Side-chain preferences of a nanobody directed at a Halolactibacillus flavodoxin

The target was putative flavodoxin-1 from Halolactibacillus, possibly represented here by one domain. Its site was a group of loops rich in aromatic side chains. All structures and binding effects were computed, and none was measured.

Target sequence: MKACFVYTSLTGNTKAIIDMINQEMLSSGIETKVYKIKDLSYDTLTSYDYLIIGTYTFGNGVLPKEMRPLYDYFSRVNMPSLKTAIVGTGDRFYPYFCGAVDQLVEPLKQHTDLRVTMKVELYPEEKDKVKIPRLIHSLTK

Starting nanobody (VHH) sequence: EVQLVESGGGLVQAGESLRLSCAASGSTSSIIVEGWYRQPPGKQREGVAAILPGGRLHYAESVKGRFAISKANAKNTVYLQMNSLRPEDTAVYYCKVEAEDGIYWGQGTQVTVSS

The predicted pose of the binder on its target:
């Protein structure tokens, strides 16, 4: 079983939660590769069983521009056997907490096997870490 | 990179007003969101006001109608007009920006409101 992580991170919050999930998946015997979104070759996604997407949200609830090509890719490419997870970080002060996660749900739900989403407020804390086993179970079952 | 310098804090009486300023320098064209946060004594830092893309203004419920955020683009300066101040507005106020390359904070300016 092989997992691809693709992420963008502004302050390190998204990278931190992605690294924690990656560490747990490696401990479970799953081979993983981690890419920044700008380094992802979309053609390679067919070689993976799982895709974990990590994104932050701007204060206006909007998907980062570097995630737009991924949004567009899955709006037109079907990979129904690819099991996907969307993980996001955000700030609850703003009106649309983790709105980037919500925007990605539509193409991923329609064009992949979207299994789970996770929203993290700012830097991951113990309350977020305890959710990681459930996320991996939901993704891999 | 962006550097932020706050000014305008001080000691005032309840019911009075203050205007905070946040001067931005450096890569200011990459700024996407500007805002103010505050940290009351013994409490966690909390959001106060923000200017979102498109110029939309957003406020915490506790300050709506009393505080106004604005920006002077020619000066790369964001303001927080704080009216009808209350003792519970006492806090260190921080300027924050979200830019393409990171999130930046000022060092903070103390606002103290006495009864």

Residues were numbered sequentially along each chain, without an antibody numbering scheme. The site comprised target residues L10, T11, F58 to N60, D91 and F93 to Y96, which the nanobody approached with all three complementarity-determining regions (CDRs) and framework residue Y37. Each trial mutated the best nanobody so far, termed the working design, and was compared with it.

Trial 1 introduced P53S in CDR2, where the proline rested against target N60. The predicted effect on binding was favorable. The serine kept that contact and added a hydrogen bond to N60, probably benefiting from a hydroxyl that could pair with the asparagine as proline could not. P53S entered the working design.

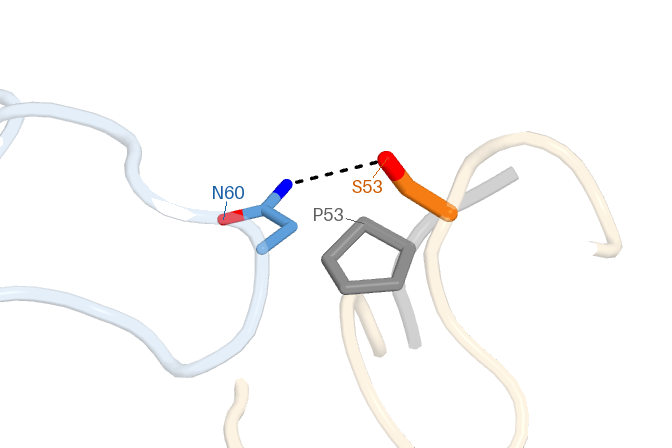
P53S is shown beside target N60, with the old side chain in gray, the new one in orange and the target in blue. Here and below, any dashes link polar atoms that lie close in one sampled model; a bond that most other predictions lack is treated as absent in the text.

Trial 2 combined Y59V/E98F/D101I. In CDR2, Y59 grazed target F93. In CDR3, E98 hydrogen-bonded to target Y94 and the backbone of G59, while D101 brushed target L10. The variant was predicted to be a much weaker binder, and could not be placed reliably on the target. Phenylalanine could not reproduce the glutamate's hydrogen bonds, a plausible cause, although the three mutations were not separated.

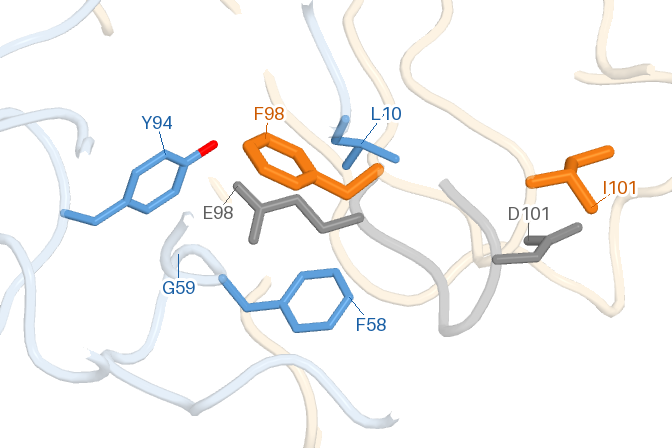
E98F and D101I are shown with target L10, F58, G59 and Y94.

Trial 3 tested E100P in CDR3. The glutamate, initially in a salt bridge with target K65, by now only skimmed K65 and F58. The computed verdict was neutral. Proline retained a light contact with target F58, suggesting that the charge had contributed little. The mutation was not retained.

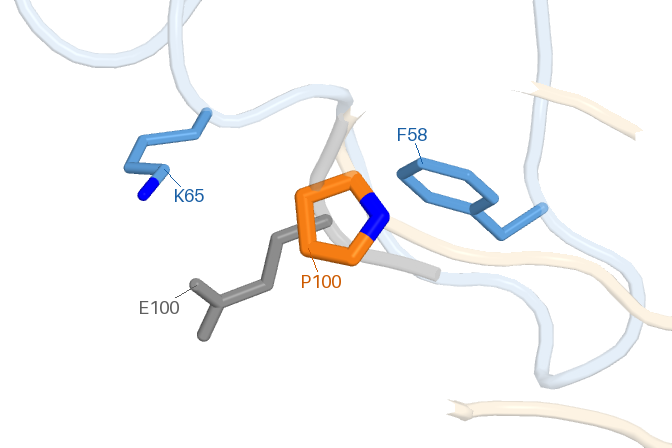
E100P is shown with target F58 and K65.

Trial 4 made three CDR2 mutations, A50I/S53L/H58R. A50 lay against target F93, and S53 hydrogen-bonded to target N60. H58 contacted target F93 and P95 and hydrogen-bonded to the F93 backbone. The models indicated a probable large impairment, with no dependable binding arrangement. Crowding near F93, loss of the serine hydroxyl and removal of the histidine ring could each have contributed.

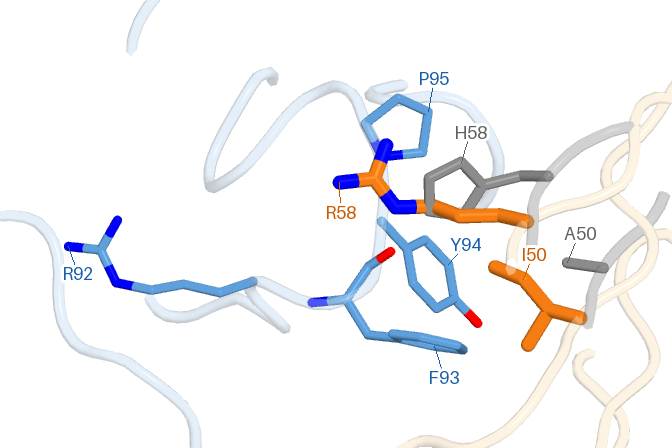
H58R and A50I are shown with target R92, F93, Y94 and P95.

Trial 5 introduced L52R in CDR2, where the leucine sat against target Y94 and P95. This was a predicted setback for binding, and the variant found no well-defined position. A long, charged side chain may have been difficult to accommodate beside these largely nonpolar rings.

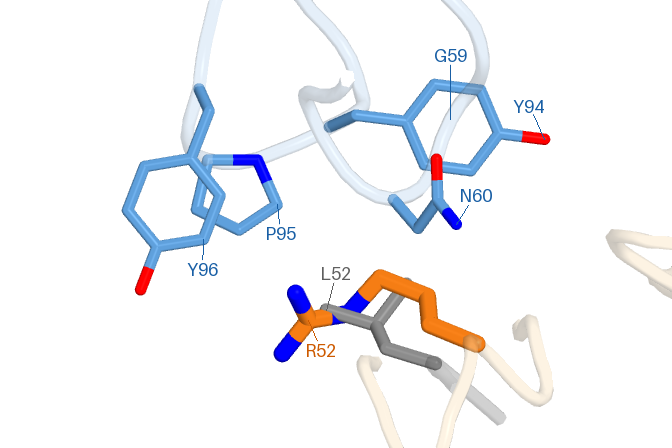
L52R is shown with target G59, N60, Y94, P95 and Y96.

Trial 6 combined H58R/E98L/A99E. H58 engaged target F93 and P95, E98 bonded to target G59 and Y94, and A99 in CDR3 lightly touched target F58. In the modelled complex, the variant bound far less favorably than the working design, and its placement was uncertain. Two hydrogen-bonding residues had been replaced at once, which may explain the loss without identifying either as the cause.

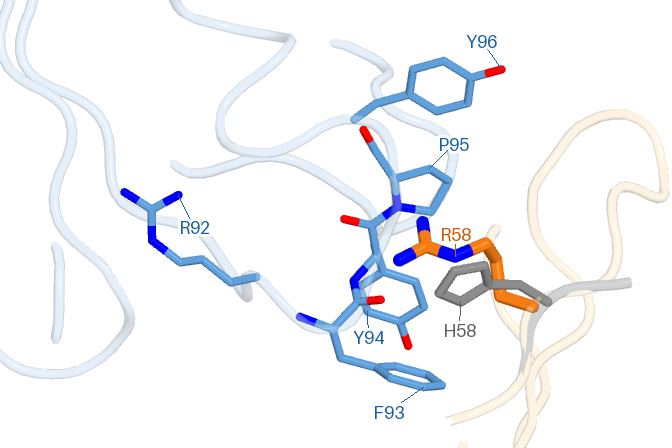
H58R is shown with target R92, F93, Y94, P95 and Y96, with the variant laid onto the earlier design's pose.

Trial 7 tested D101T, replacing an aspartate that made only glancing contact with target L10. No appreciable effect on binding was predicted. Threonine touched L10 just as lightly, consistent with a peripheral position that did not need a charge. The working design stayed as it was.

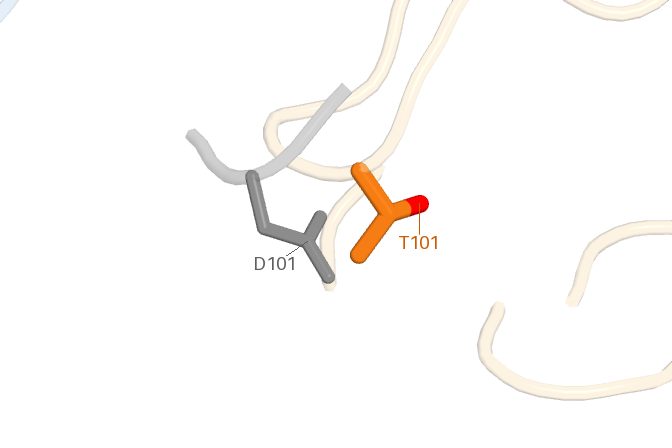
D101T is shown, with no target residue close enough to be drawn.

Trial 8 introduced L52G, removing the side chain that met target Y94 and P95. The variant was computed to be the weaker binder and had no reliable placement. Glycine gave up the leucine's contact surface, and may also have made CDR2 too flexible.

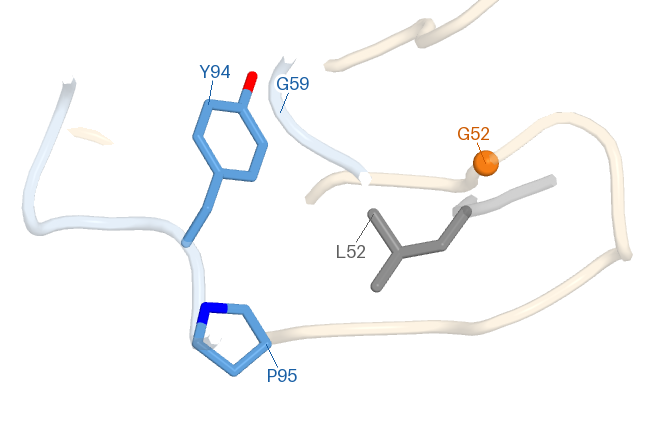
L52G is shown with target G59, Y94 and P95.

Trial 9 combined L57T/E100P/D101T. L57 in CDR2 had no persistent target contact, while E100 skimmed target F58 and K65, and D101 target L10. The predicted verdict was a gain. T57 remained clear of the target, P100 brushed L10 and F58, and T101 brushed L10, so contacts did not explain the result. E100P and D101T had each been neutral alone, pointing to L57T or a combined effect, but L57T was never tested separately. All three were carried forward.

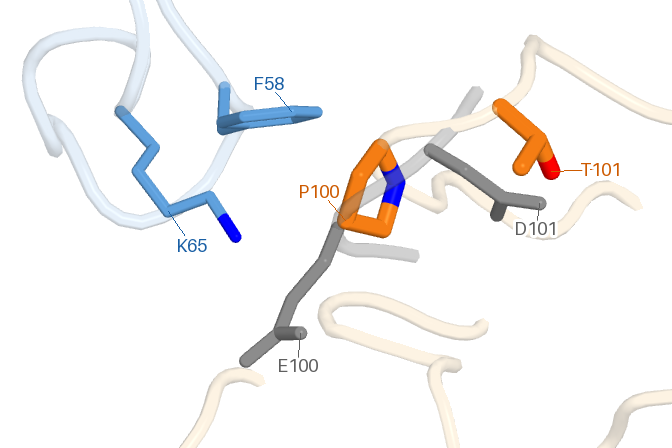
E100P and D101T are shown with target F58 and K65.

Trial 10 tested I32V in CDR1, where the isoleucine leaned on target F58. The calculations indicated little change in binding. Valine preserved the contact, so a slightly smaller branched hydrophobe apparently sufficed against this ring. The working design kept I32.

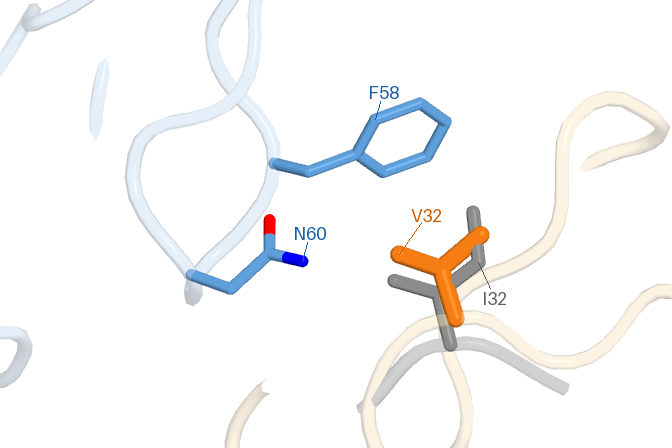
I32V is shown with target F58 and N60.

Trial 11 combined L52G/R56S/K96Q. L52 now contacted target N60 as well as Y94 and P95, and R56 in CDR2 hydrogen-bonded to target Y96. K96 in CDR3, originally salt-bridged to target D91, lay only loosely against D91 and Y94. The combination was a large predicted setback, yielding no trustworthy complex. L52G had already been unfavorable alone, and losing the arginine's hydrogen bond or the lysine's charge may have compounded it.

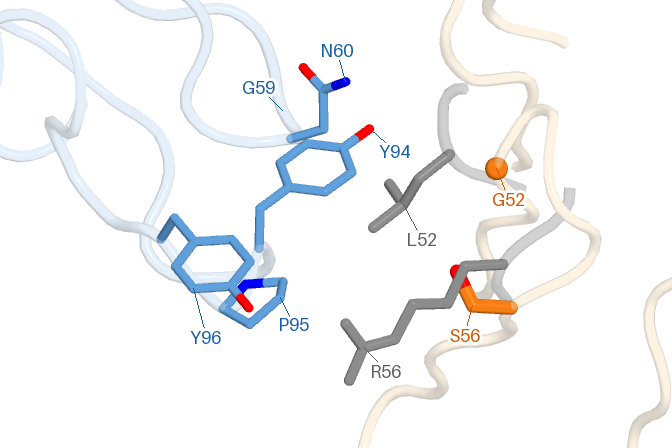
L52G and R56S are shown with target G59, N60, Y94, P95 and Y96.

Trial 12 introduced V33S/L52V/I103L. V33 in CDR1 contacted target G59, N60 and Y94, L52 met target N60, Y94 and P95, and I103 in CDR3 covered target L10 and T11. The variant was modelled to bind far less favorably, without a settled orientation. Shrinking two residues around Y94 while reshaping the contact with L10 may have loosened the fit, though no single mutation could be blamed.

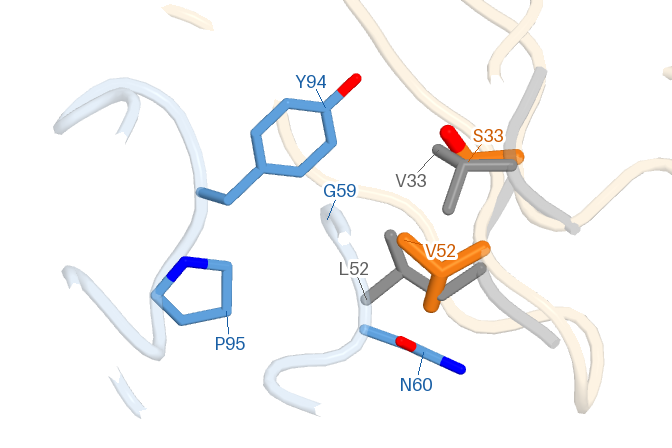
L52V and V33S are shown with target G59, N60, Y94 and P95.

Trial 13 tested G102F in CDR3, where the glycine just reached target L10. The predicted effect was strongly unfavorable, and the binding geometry became uncertain. There may have been no room for a ring, or the loop may have required a backbone conformation that glycine adopts more easily.

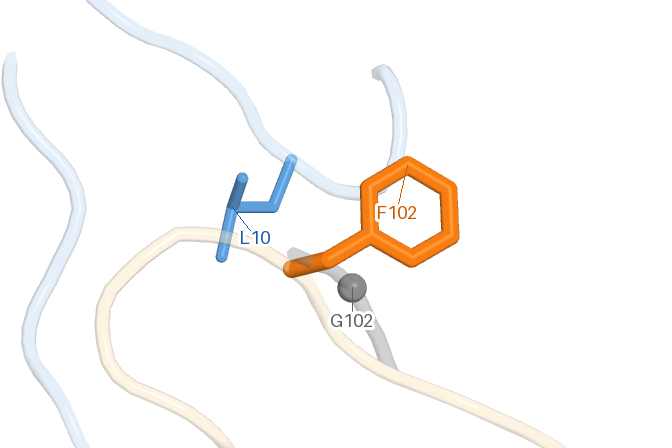
G102F is shown with target L10.

Trial 14 introduced L52S, replacing the leucine that lay against target N60, Y94 and P95. The variant was predicted to be neither clearly stronger nor weaker. Serine only grazed target N60, and three other contacts disappeared: binder A50 with target F93, binder R56 with target Y96, and binder E98 with target F58. The contacts did not explain this tolerance. Leucine was evidently not essential, so the glycine result may have reflected flexibility more than lost surface. The working design kept L52.

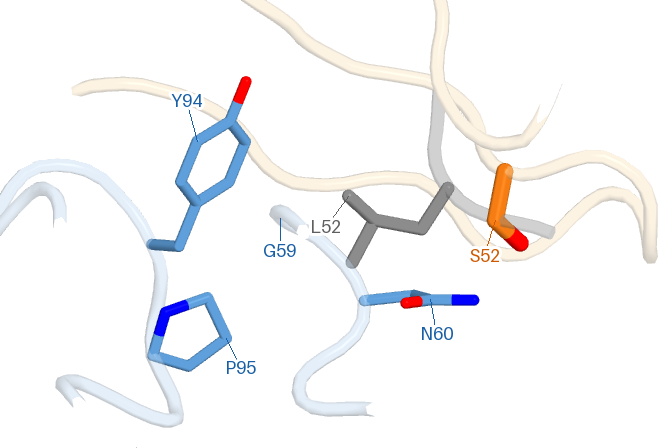
L52S is shown with target G59, N60, Y94 and P95.

Trial 15 tested A50M, at an alanine then nestled against target F93 and Y94. The computed verdict was a large loss. Methionine kept both contacts, while binder Y37 gained a contact with target F93 and binder K96 a hydrogen bond to target Y94. However, Y94 lost its contacts with binder V33 and L52 and its hydrogen bond to Y37. The longer side chain appeared to have disturbed the fit around this tyrosine.

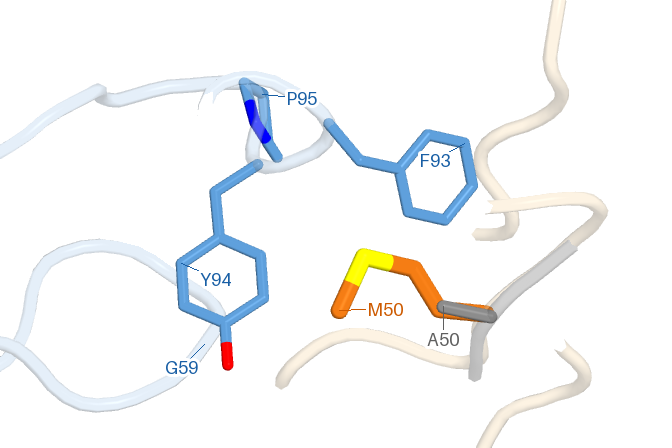
A50M is shown with target G59, F93, Y94 and P95.

Trial 16 introduced E98K. The glutamate contacted target F58 and hydrogen-bonded to target Y94 and the G59 backbone. The models indicated a probable severe impairment and offered no credible placement. Lysine cannot accept hydrogen bonds as a carboxylate does. This single mutation, consistent with the combinations containing E98F and E98L, suggested that the glutamate's bonds anchored the interface.

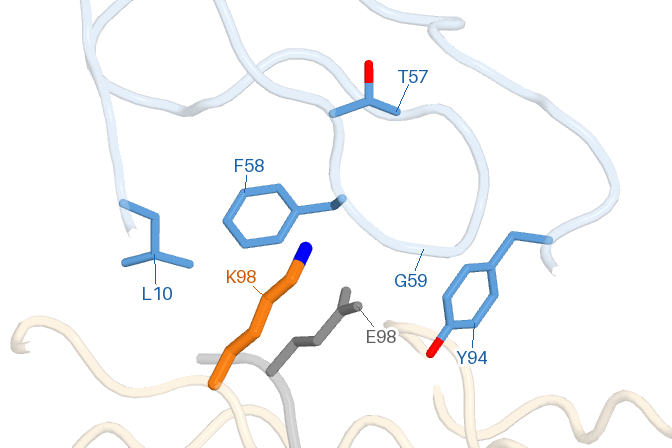
E98K is shown with target L10, T57, F58, G59 and Y94.

Trial 17 tested I32Y, at the isoleucine beside target F58. It was a predicted setback for binding. Tyrosine reached target N60 and V62 as well as F58, but binder E98 lost its hydrogen bond to target Y94. The bulky ring probably shifted the interface, at a cost its added contacts did not repay.

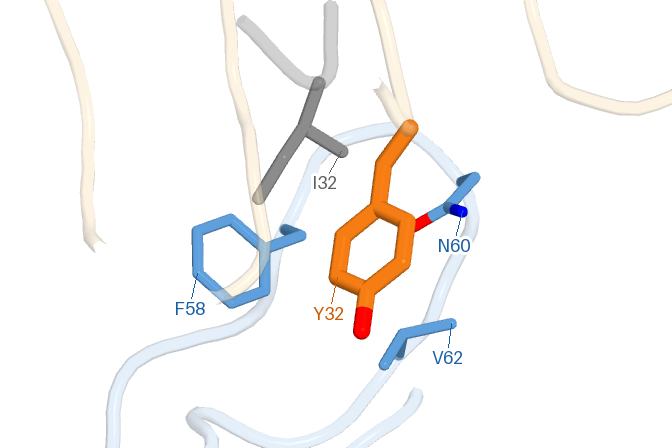
I32Y is shown with target F58, N60 and V62.

Trial 18 introduced G54E in CDR2, where the glycine had no lasting target contact. The variant was modelled to bind more favorably than the working design. The glutamate made no steady contact either, leaving the gain unexplained, although an effect on loop conformation was possible. G54E was retained.

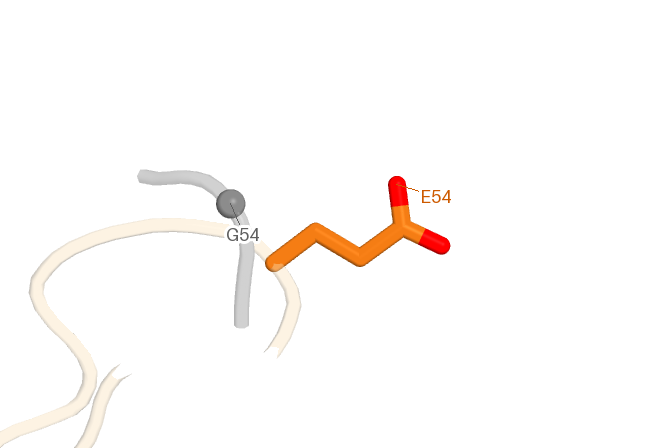
G54E is shown, with no target residue close enough to be drawn.

The best design overall carried P53S/G54E/L57T/E100P/D101T. It was predicted to bind far better than the starting nanobody, with a confidently modelled interface.

Final nanobody sequence: EVQLVESGGGLVQAGESLRLSCAASGSTSSIIVEGWYRQPPGKQREGVAAILSEGRTHYAESVKGRFAISKANAKNTVYLQMNSLRPEDTAVYYCKVEAPTGIYWGQGTQVTVSS

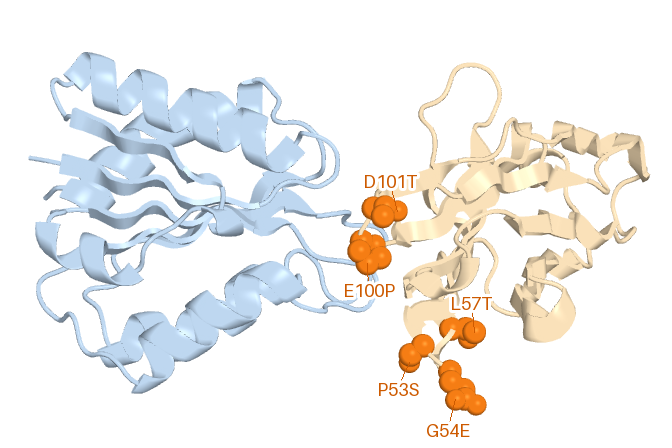
The whole final complex is shown with the target in pale blue, the binder in pale orange and the side chains that differ from the start as orange spheres.

The predictions favored preserving the fit around target Y94, with a glutamate at binder position 98 bonding to that tyrosine and the target G59 backbone. They also favored a small residue at 50 against target F93 and a compact, branched hydrophobe at 32 against target F58. Leucine at 52 covered target N60, Y94 and P95, although serine was tolerated. The remaining final contacts came from binder residues never mutated alone, whose individual requirements were less certain: V33 against target G59, N60 and Y94, Y37 bonding to target D91 and Y94, H58 against target F93 and P95, K96 paired with target D91, and I103 against target L10 and T11.

The predicted gains came from the margins, through polar residues at binder positions 53 and 54 and the joint change at 57, 100 and 101, although the S53 bond to target N60 was not among the final contacts. The models favored avoiding bulky side chains at 32, 50 and 102, arginine or glycine at 52, and replacement of the carboxylate at 98.